Biochemist: The target is the toxin YafO from Pasteurellaceae: MPAKFTFLPILTNIPYIDRLAVGLALHHDTGKYPDFLGHSGGFEQNAKASDSQLHKIHIALYQNDWTLRTWQKRSGYTRTCDNFVIYVRHFFFDDCFQIIDILTPDAHKTLDSRISHYIELAEQFHALNQQEMSVIDFYTSSHQISKTITLTR

The starting minibinder is: SAVEEYLEARKIMLRKHALDVLLKEAEELGISPDGFDAWVETLTPEDVDQYKNVVRDDFDLTDEQLKEIFR

Co-folded model of the target and the binder:
């Protein structure tokens, strides 16, 4: 099933948040990486976060991120930097995802202090029923924004 | 001791994972299996350190833990 991405209302005013949502949908549907996304992972060392379907993926946000050797000459699988997109997959509607945060700067140092809050937000998303989910505006890879996204391997 | 044996086994597993990272990256870059060793020899020490960051992220390691594993 095609991935559907939304984001927390507090994120609405972040520049290009809709492009990020479409980029994540493209990544999940194709396995390819938008050029602004990189290495992804679960929360294997935190059972509660992993059980809550939290995900993180590296994102290039600043001019310096784009010039990193870990970004320019790497496949998406190995691109790393110090910013994460934090998002959650719904337990029951497993094609539905929500962006929770863009963790920057110093994402590796700050992640542990934020995980409990992210778990609470994930559980709020899981508590949404079918009626509540049906009124959410989701972005998919078929959105016209996808034409602006460069996919890499 | 049991603790020492566990830590050594974990270190070996993480070093094997680092090899798997390089194998997958070579595949993503279109490098044939026959060309893998030659490709690895083109990597600078800085490149090697950066591929270790993928291991760090996969296992949520600290920078100190990462350095100890690959001493």

Structural biologist: Every structure and effect on binding here is computed, not measured.

Biochemist: The first trial is D47N. The binder's D47, in helix 3, forms salt bridges with the target's R69 and R74. What happens?

Structural biologist: It is predicted to bind far worse, with no reliable placement on the target, so the starting design stays. Asparagine is similar in size but neutral, which suggests those arginines need a negative partner.

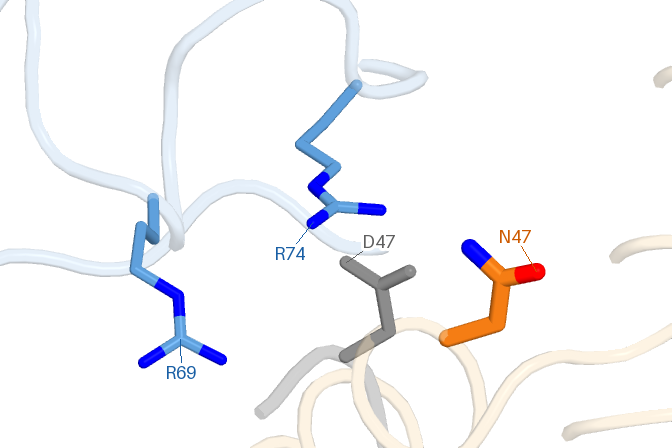
D47N beside the target's R69 and R74, with the old side chain gray, the new one orange and target residues blue. Only one of the repeated predictions is pictured each time, with dashes for its possible hydrogen bonds; the text goes by what most predictions agree on, which may be fewer bonds.

Biochemist: What about K24Y, Q50H and F59M together? K24, in helix 1, rests against the target's Y77. In helix 3, Q50 touches the target's T70 and F59 grazes its Q45.

Structural biologist: Predicted binding is greatly reduced, and all three are dropped. No convincing complex emerges, so I can't separate their effects.

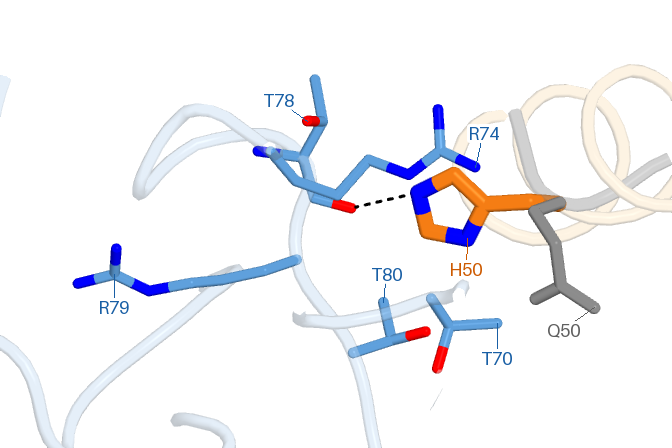
Q50H near the target's T70, R74 and T78.

Biochemist: Next are E5D and R56K. E5, in helix 1, has no lasting target contact, while R56, in helix 3, packs and hydrogen-bonds with the target's H108.

Structural biologist: The pair comes out behind in the prediction and is discarded. Neither new residue holds onto the target. Losing H108 might matter, but E5D could also be responsible.

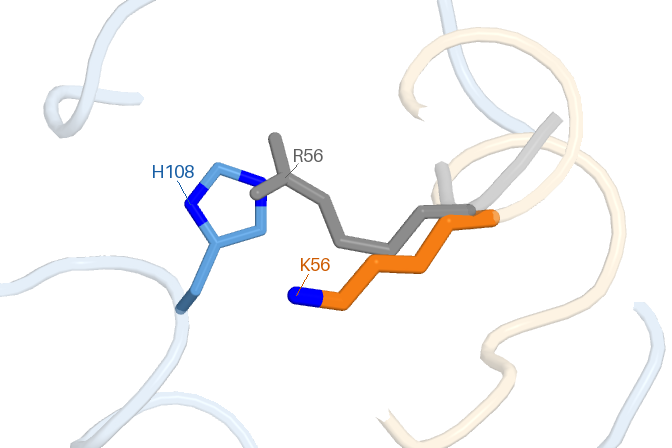
R56K beside the target's H108.

Biochemist: And K24R with N53D? K24 lies against the target's Y77, and N53, in helix 3, just brushes its T80.

Structural biologist: Predicted binding is improved, making this the best design so far. R24 keeps the Y77 contact and D53 now packs against T80. Arginine's flat end may suit the aromatic ring, and aspartate may suit this arginine-rich region, but neither change is isolated.

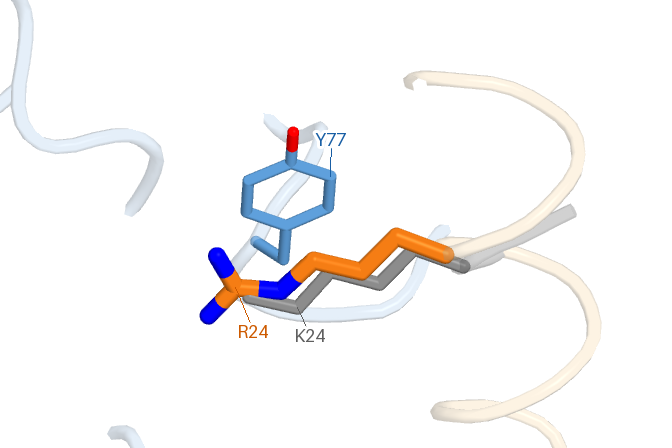
K24R beside the target's Y77.

Biochemist: From there come D47Y, Y51W and F59N, all in helix 3. D47 pairs with the target's R69, Y51 lies against its R74 and T78, and F59 skims its Q45.

Structural biologist: That is expected to be a much weaker binder, so we keep none of them. The binder shifts: W51 meets Y77 and T78, N59 hydrogen-bonds to Q45, and Y47 loses touch. Despite new contacts elsewhere, the binder's E25 loses its hydrogen bonds to the target's S75 and T78. Those losses and the missing salt bridge probably outweigh the gains.

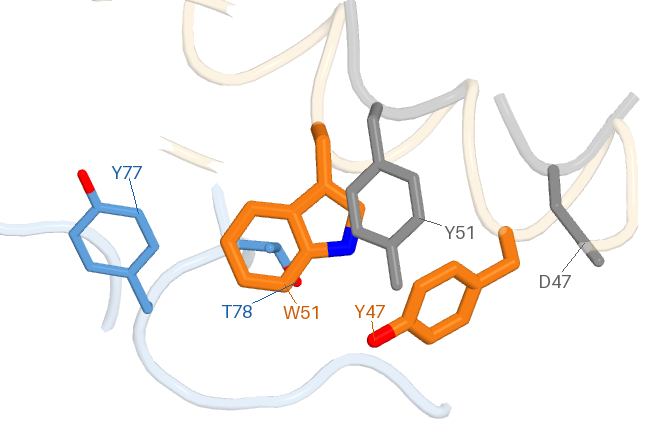
Y51W and D47Y with the target's Y77 and T78, the old binder overlaid on the new pose.

Biochemist: How about Q50Y and D57A? Q50 touches the target's R69 and T70, and D57, also in helix 3, packs and hydrogen-bonds with its H58 and H108.

Structural biologist: They are predicted to be very harmful and are set aside. The binder's position becomes uncertain. Alanine cannot make those side-chain hydrogen bonds, and tyrosine may crowd its neighbors; either could explain it.

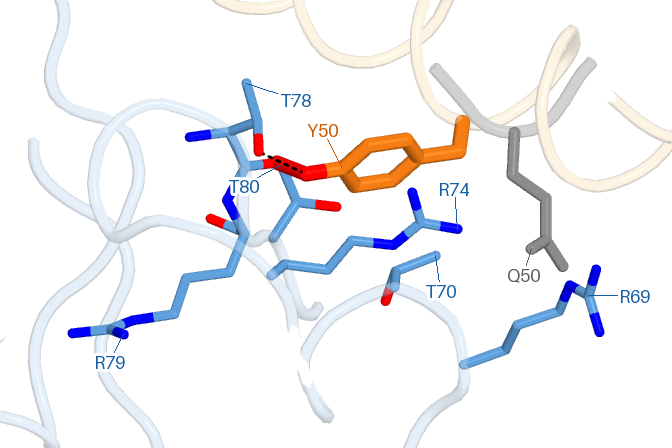
Q50Y near the target's R69, T70 and R74.

Biochemist: What does L29Y do? L29, in helix 1, only grazes the target's S75 and R153.

Structural biologist: It is predicted to bind worse, so leucine stays. Y29 gains a hydrogen bond to the backbone of the target's K73, and the binder's Q50 gains one to that of T78. These additions don't explain the decline.

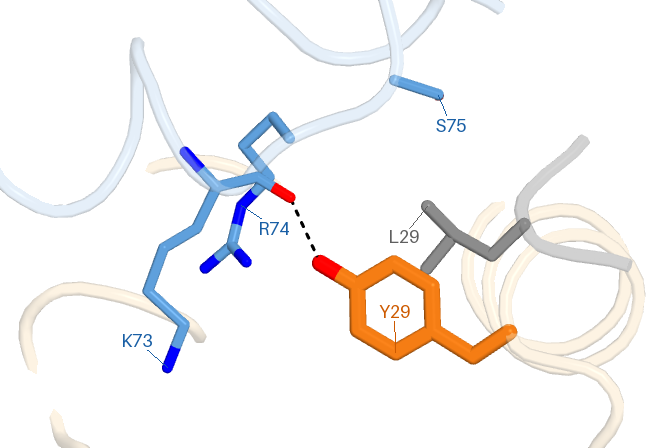
L29Y near the target's K73, R74 and S75.

Biochemist: Then R10P and R24K, both in helix 1. R10 has no regular target contact, and R24 sits against the target's Y77.

Structural biologist: This design falls far behind in the prediction and is dropped. K24 still touches Y77, and P10 stays clear of the target. Proline may disrupt the helix, since it lacks a backbone hydrogen-bond donor, though the return to lysine could contribute.

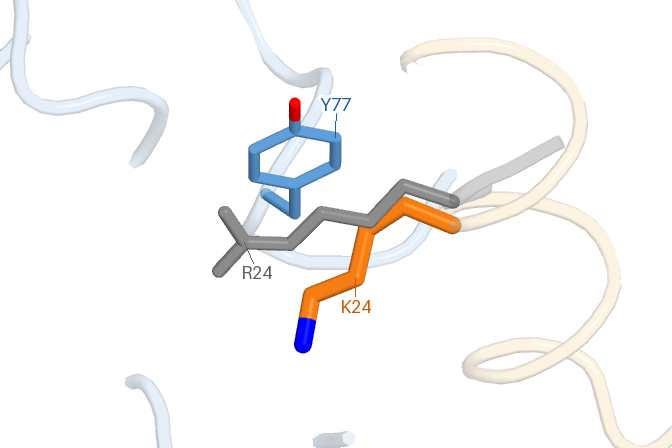
R24K beside the target's Y77.

Biochemist: And Q50M with R56N? Q50 contacts the target's R69 and T70, and R56 its H108.

Structural biologist: Predicted binding is sharply reduced, so neither is kept. Without a trustworthy model of the complex, I can't tell whether the less polar methionine or the shorter asparagine matters more.

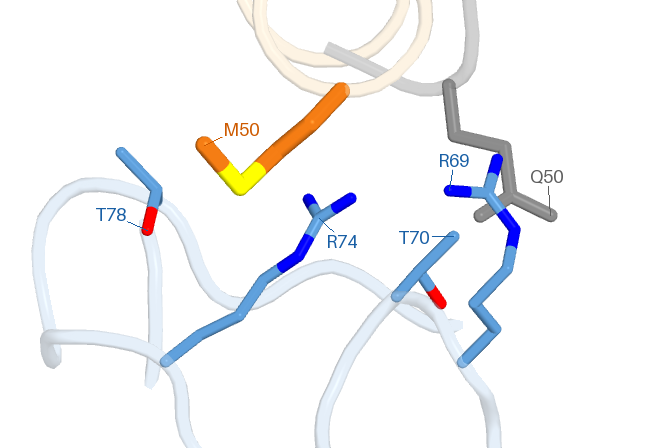
Q50M near the target's R69, T70 and R74.

Biochemist: Next is L23K. L23, in helix 1, makes no sustained contact with the target.

Structural biologist: That change is predicted to be helpful and joins the best design so far. K23 makes no sustained contact either, so the interface offers no explanation. Perhaps lysine suits the binder's own surface better.

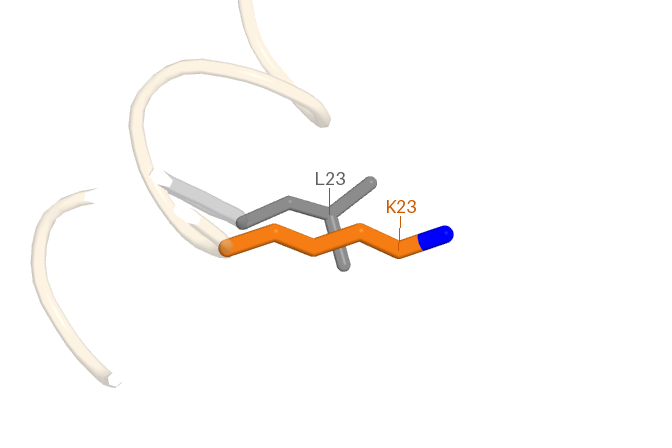
L23K, with no target residue close enough to be drawn.

Biochemist: What about E46K and K67E? E46, in helix 3, forms a salt bridge with the target's R69, while K67, in helix 4, is off the interface.

Structural biologist: The result is expected to be a weaker binder, and we leave it. Neither new residue engages the target. Putting a positive charge near R69 is the likelier cause, though the two changes aren't separated.

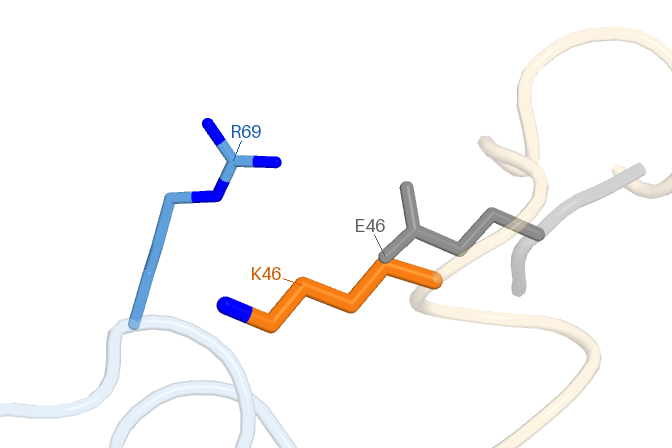
E46K beside the target's R69.

Biochemist: And D60E? The binder's D60, in a loop, touches the target's Q45 and forms a salt bridge with the target's K56.

Structural biologist: Predicted binding is essentially unchanged, so D60 stays. The longer E60 packs against F43 and Q45, but gives up the salt bridge and approaches the target's negative E44. The gain and costs may cancel.

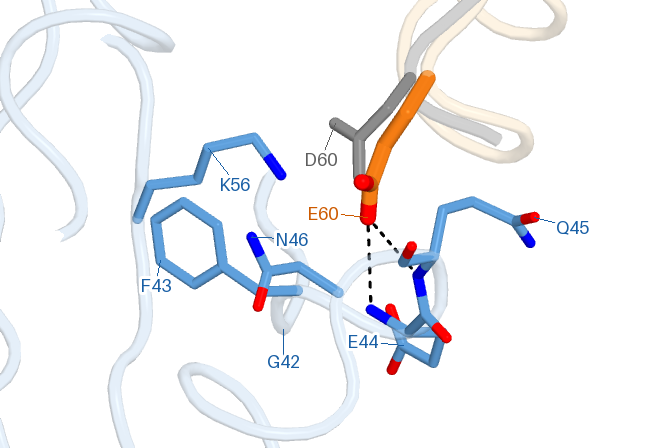
D60E near the target's F43, E44, Q45 and K56.

Biochemist: Now E25L and V54A. E25, in helix 1, packs and hydrogen-bonds with the target's S75 and T78, including the S75 backbone. V54, in helix 3, rests against its H39 and T78.

Structural biologist: These are predicted to bind far worse and are discarded, with no dependable pose found. Leucine cannot replace glutamate's hydrogen bonds, and alanine fills less space than valine, so both could loosen the fit around T78.

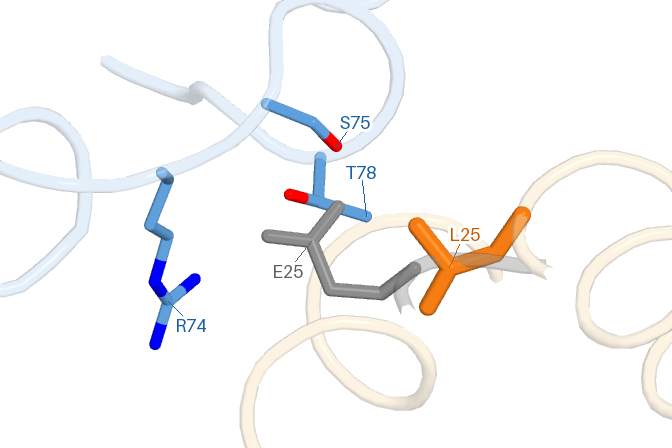
E25L near the target's R74, S75 and T78.

Biochemist: How do A18L, R56K and D60E fare together? A18, in helix 1, has no persistent target contact. R56 binds the target's H108, and D60 meets the target's Q45 and K56.

Structural biologist: They come out ahead in the prediction, and all three enter the best design so far. L18 and the binder's K56 make no lasting target contacts. E60 packs against F43 and Q45 and hydrogen-bonds to the E44 and Q45 backbone, despite E44's like charge. The binder's E28 gains a salt bridge with the target's R153, while E46 loses some packing with R69. No single change earns the credit, but R56's hold on H108 appears dispensable here.

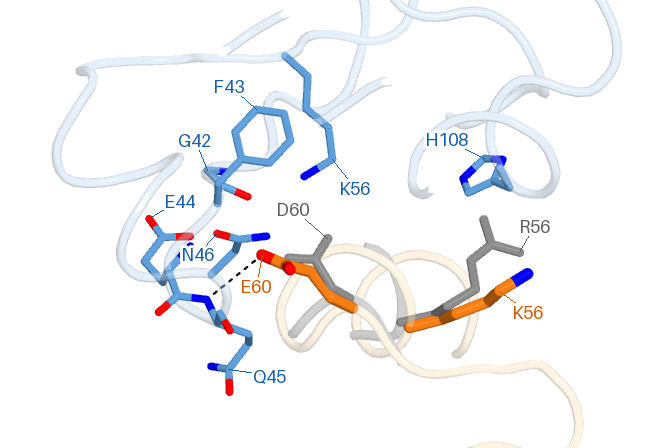
D60E and R56K with the target's F43, E44, Q45, K56 and H108.

Biochemist: What about Q50T? Q50 now hydrogen-bonds to the target's R69 and packs against R69 and T70.

Structural biologist: It is predicted to be harmless but no real gain, so Q50 stays. T50 keeps the packing and hydrogen-bonds to the target's R74 instead, as does the binder's Y51. A small polar residue seems able to substitute.

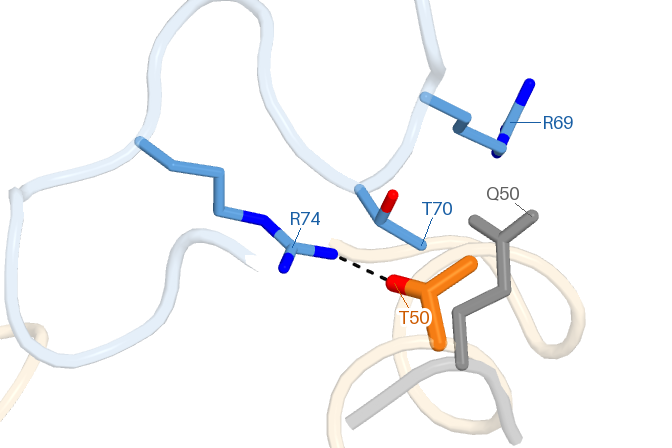
Q50T near the target's R69, T70 and R74.

Biochemist: And R24M, where R24 lies against the target's Y77?

Structural biologist: Predicted binding is reduced, so arginine remains. M24 still touches Y77, suggesting that contact alone isn't enough. Arginine's flat, positive group may interact better with the ring.

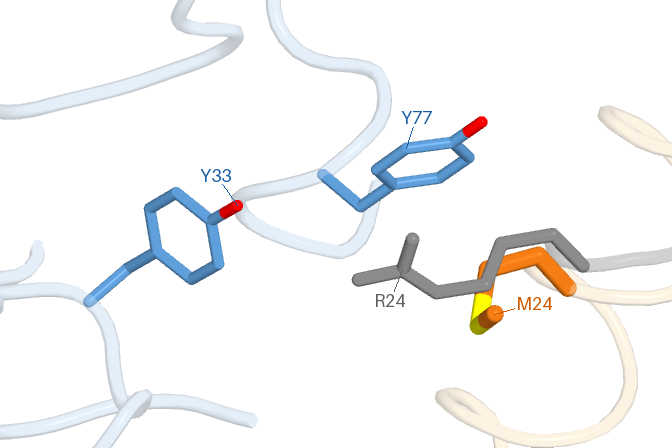
R24M near the target's Y33 and Y77.

Biochemist: Then R24F and D58H. R24 contacts the target's Y77, and the binder's D58, in helix 3, hydrogen-bonds to the target's H39.

Structural biologist: That pair is expected to give a much weaker binder and is dropped. The binder can't be placed with confidence. Both changes trade a charge for a ring, and either could spoil the pairing.

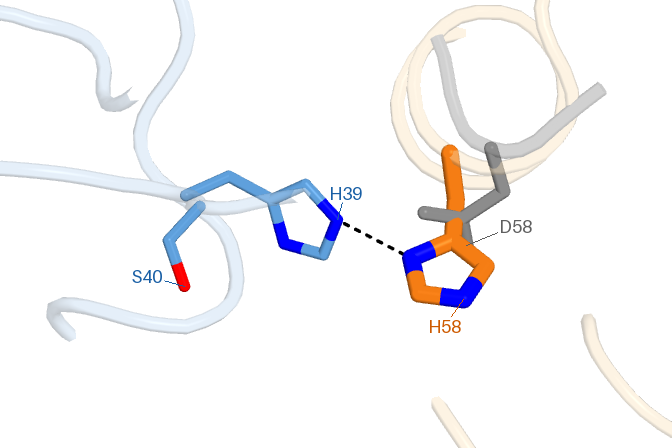
D58H near the target's H39 and S40.

Biochemist: How about E28A, E46D and Q50F? E28, in helix 1, touches the target's S75 and forms a salt bridge with its R153. E46 pairs with the target's R69, and Q50 contacts R69 and T70.

Structural biologist: They land far behind in the prediction and aren't kept. A28 retains only a backbone hydrogen bond to R153, the shorter D46 hardly reaches R69, and F50 packs without hydrogen-bonding. The binder's D53 and E60 also lose contacts, although V21 gains one with the target's Y77. The combined loss of polar interactions is a likely cause.

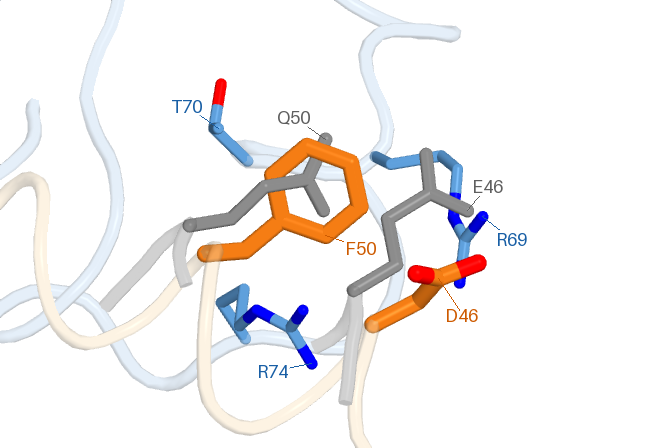
Q50F and E46D near the target's R69, T70 and R74.

Biochemist: Which design is best overall?

Structural biologist: The one carrying A18L, L23K, K24R, N53D, R56K and D60E. It is predicted to bind far better than the start, with a confidently modelled interface.

Its sequence is: SAVEEYLEARKIMLRKHLLDVLKREAEELGISPDGFDAWVETLTPEDVDQYKDVVKDDFELTDEQLKEIFR

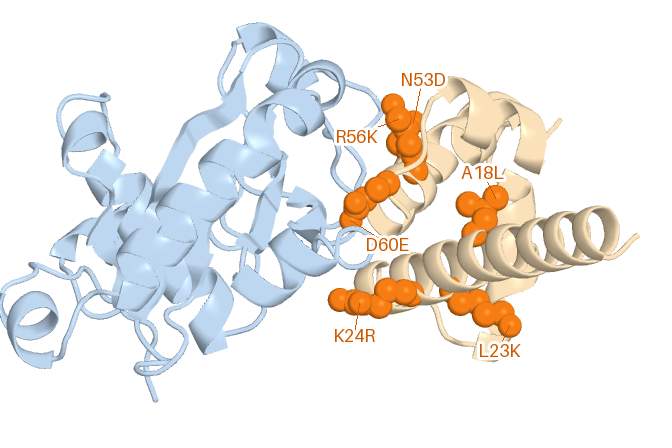
The final complex, with the target pale blue, the binder pale orange and side chains that differ from the start as orange spheres.

Biochemist: So what does this target want from a binder?

Structural biologist: The predictions favor acidic side chains facing its arginines: D47 and E46 for R69, and E28 for R153. D47 has the clearest individual evidence. They also favor arginine at binder position 24 against the target's Y77, and glutamine or threonine at 50.

The modelled interface also uses hydrogen-bond acceptors: E25 for the target's S75 and T78, D57 for its H58 and H108, and D58 for its H39. The binder's Y51 and V54 pack around the target's T78, and D53 against T80. Position 60 accepts either acidic residue. Most of these positions change only in combinations, so their individual importance is less certain.

The predictions argue against removing those negative charges, tyrosine at 29, and probably proline within helix 1 or large hydrophobic residues at 50. An added hydrogen bond doesn't guarantee better predicted binding, while a change away from the interface, such as L23K, can improve it.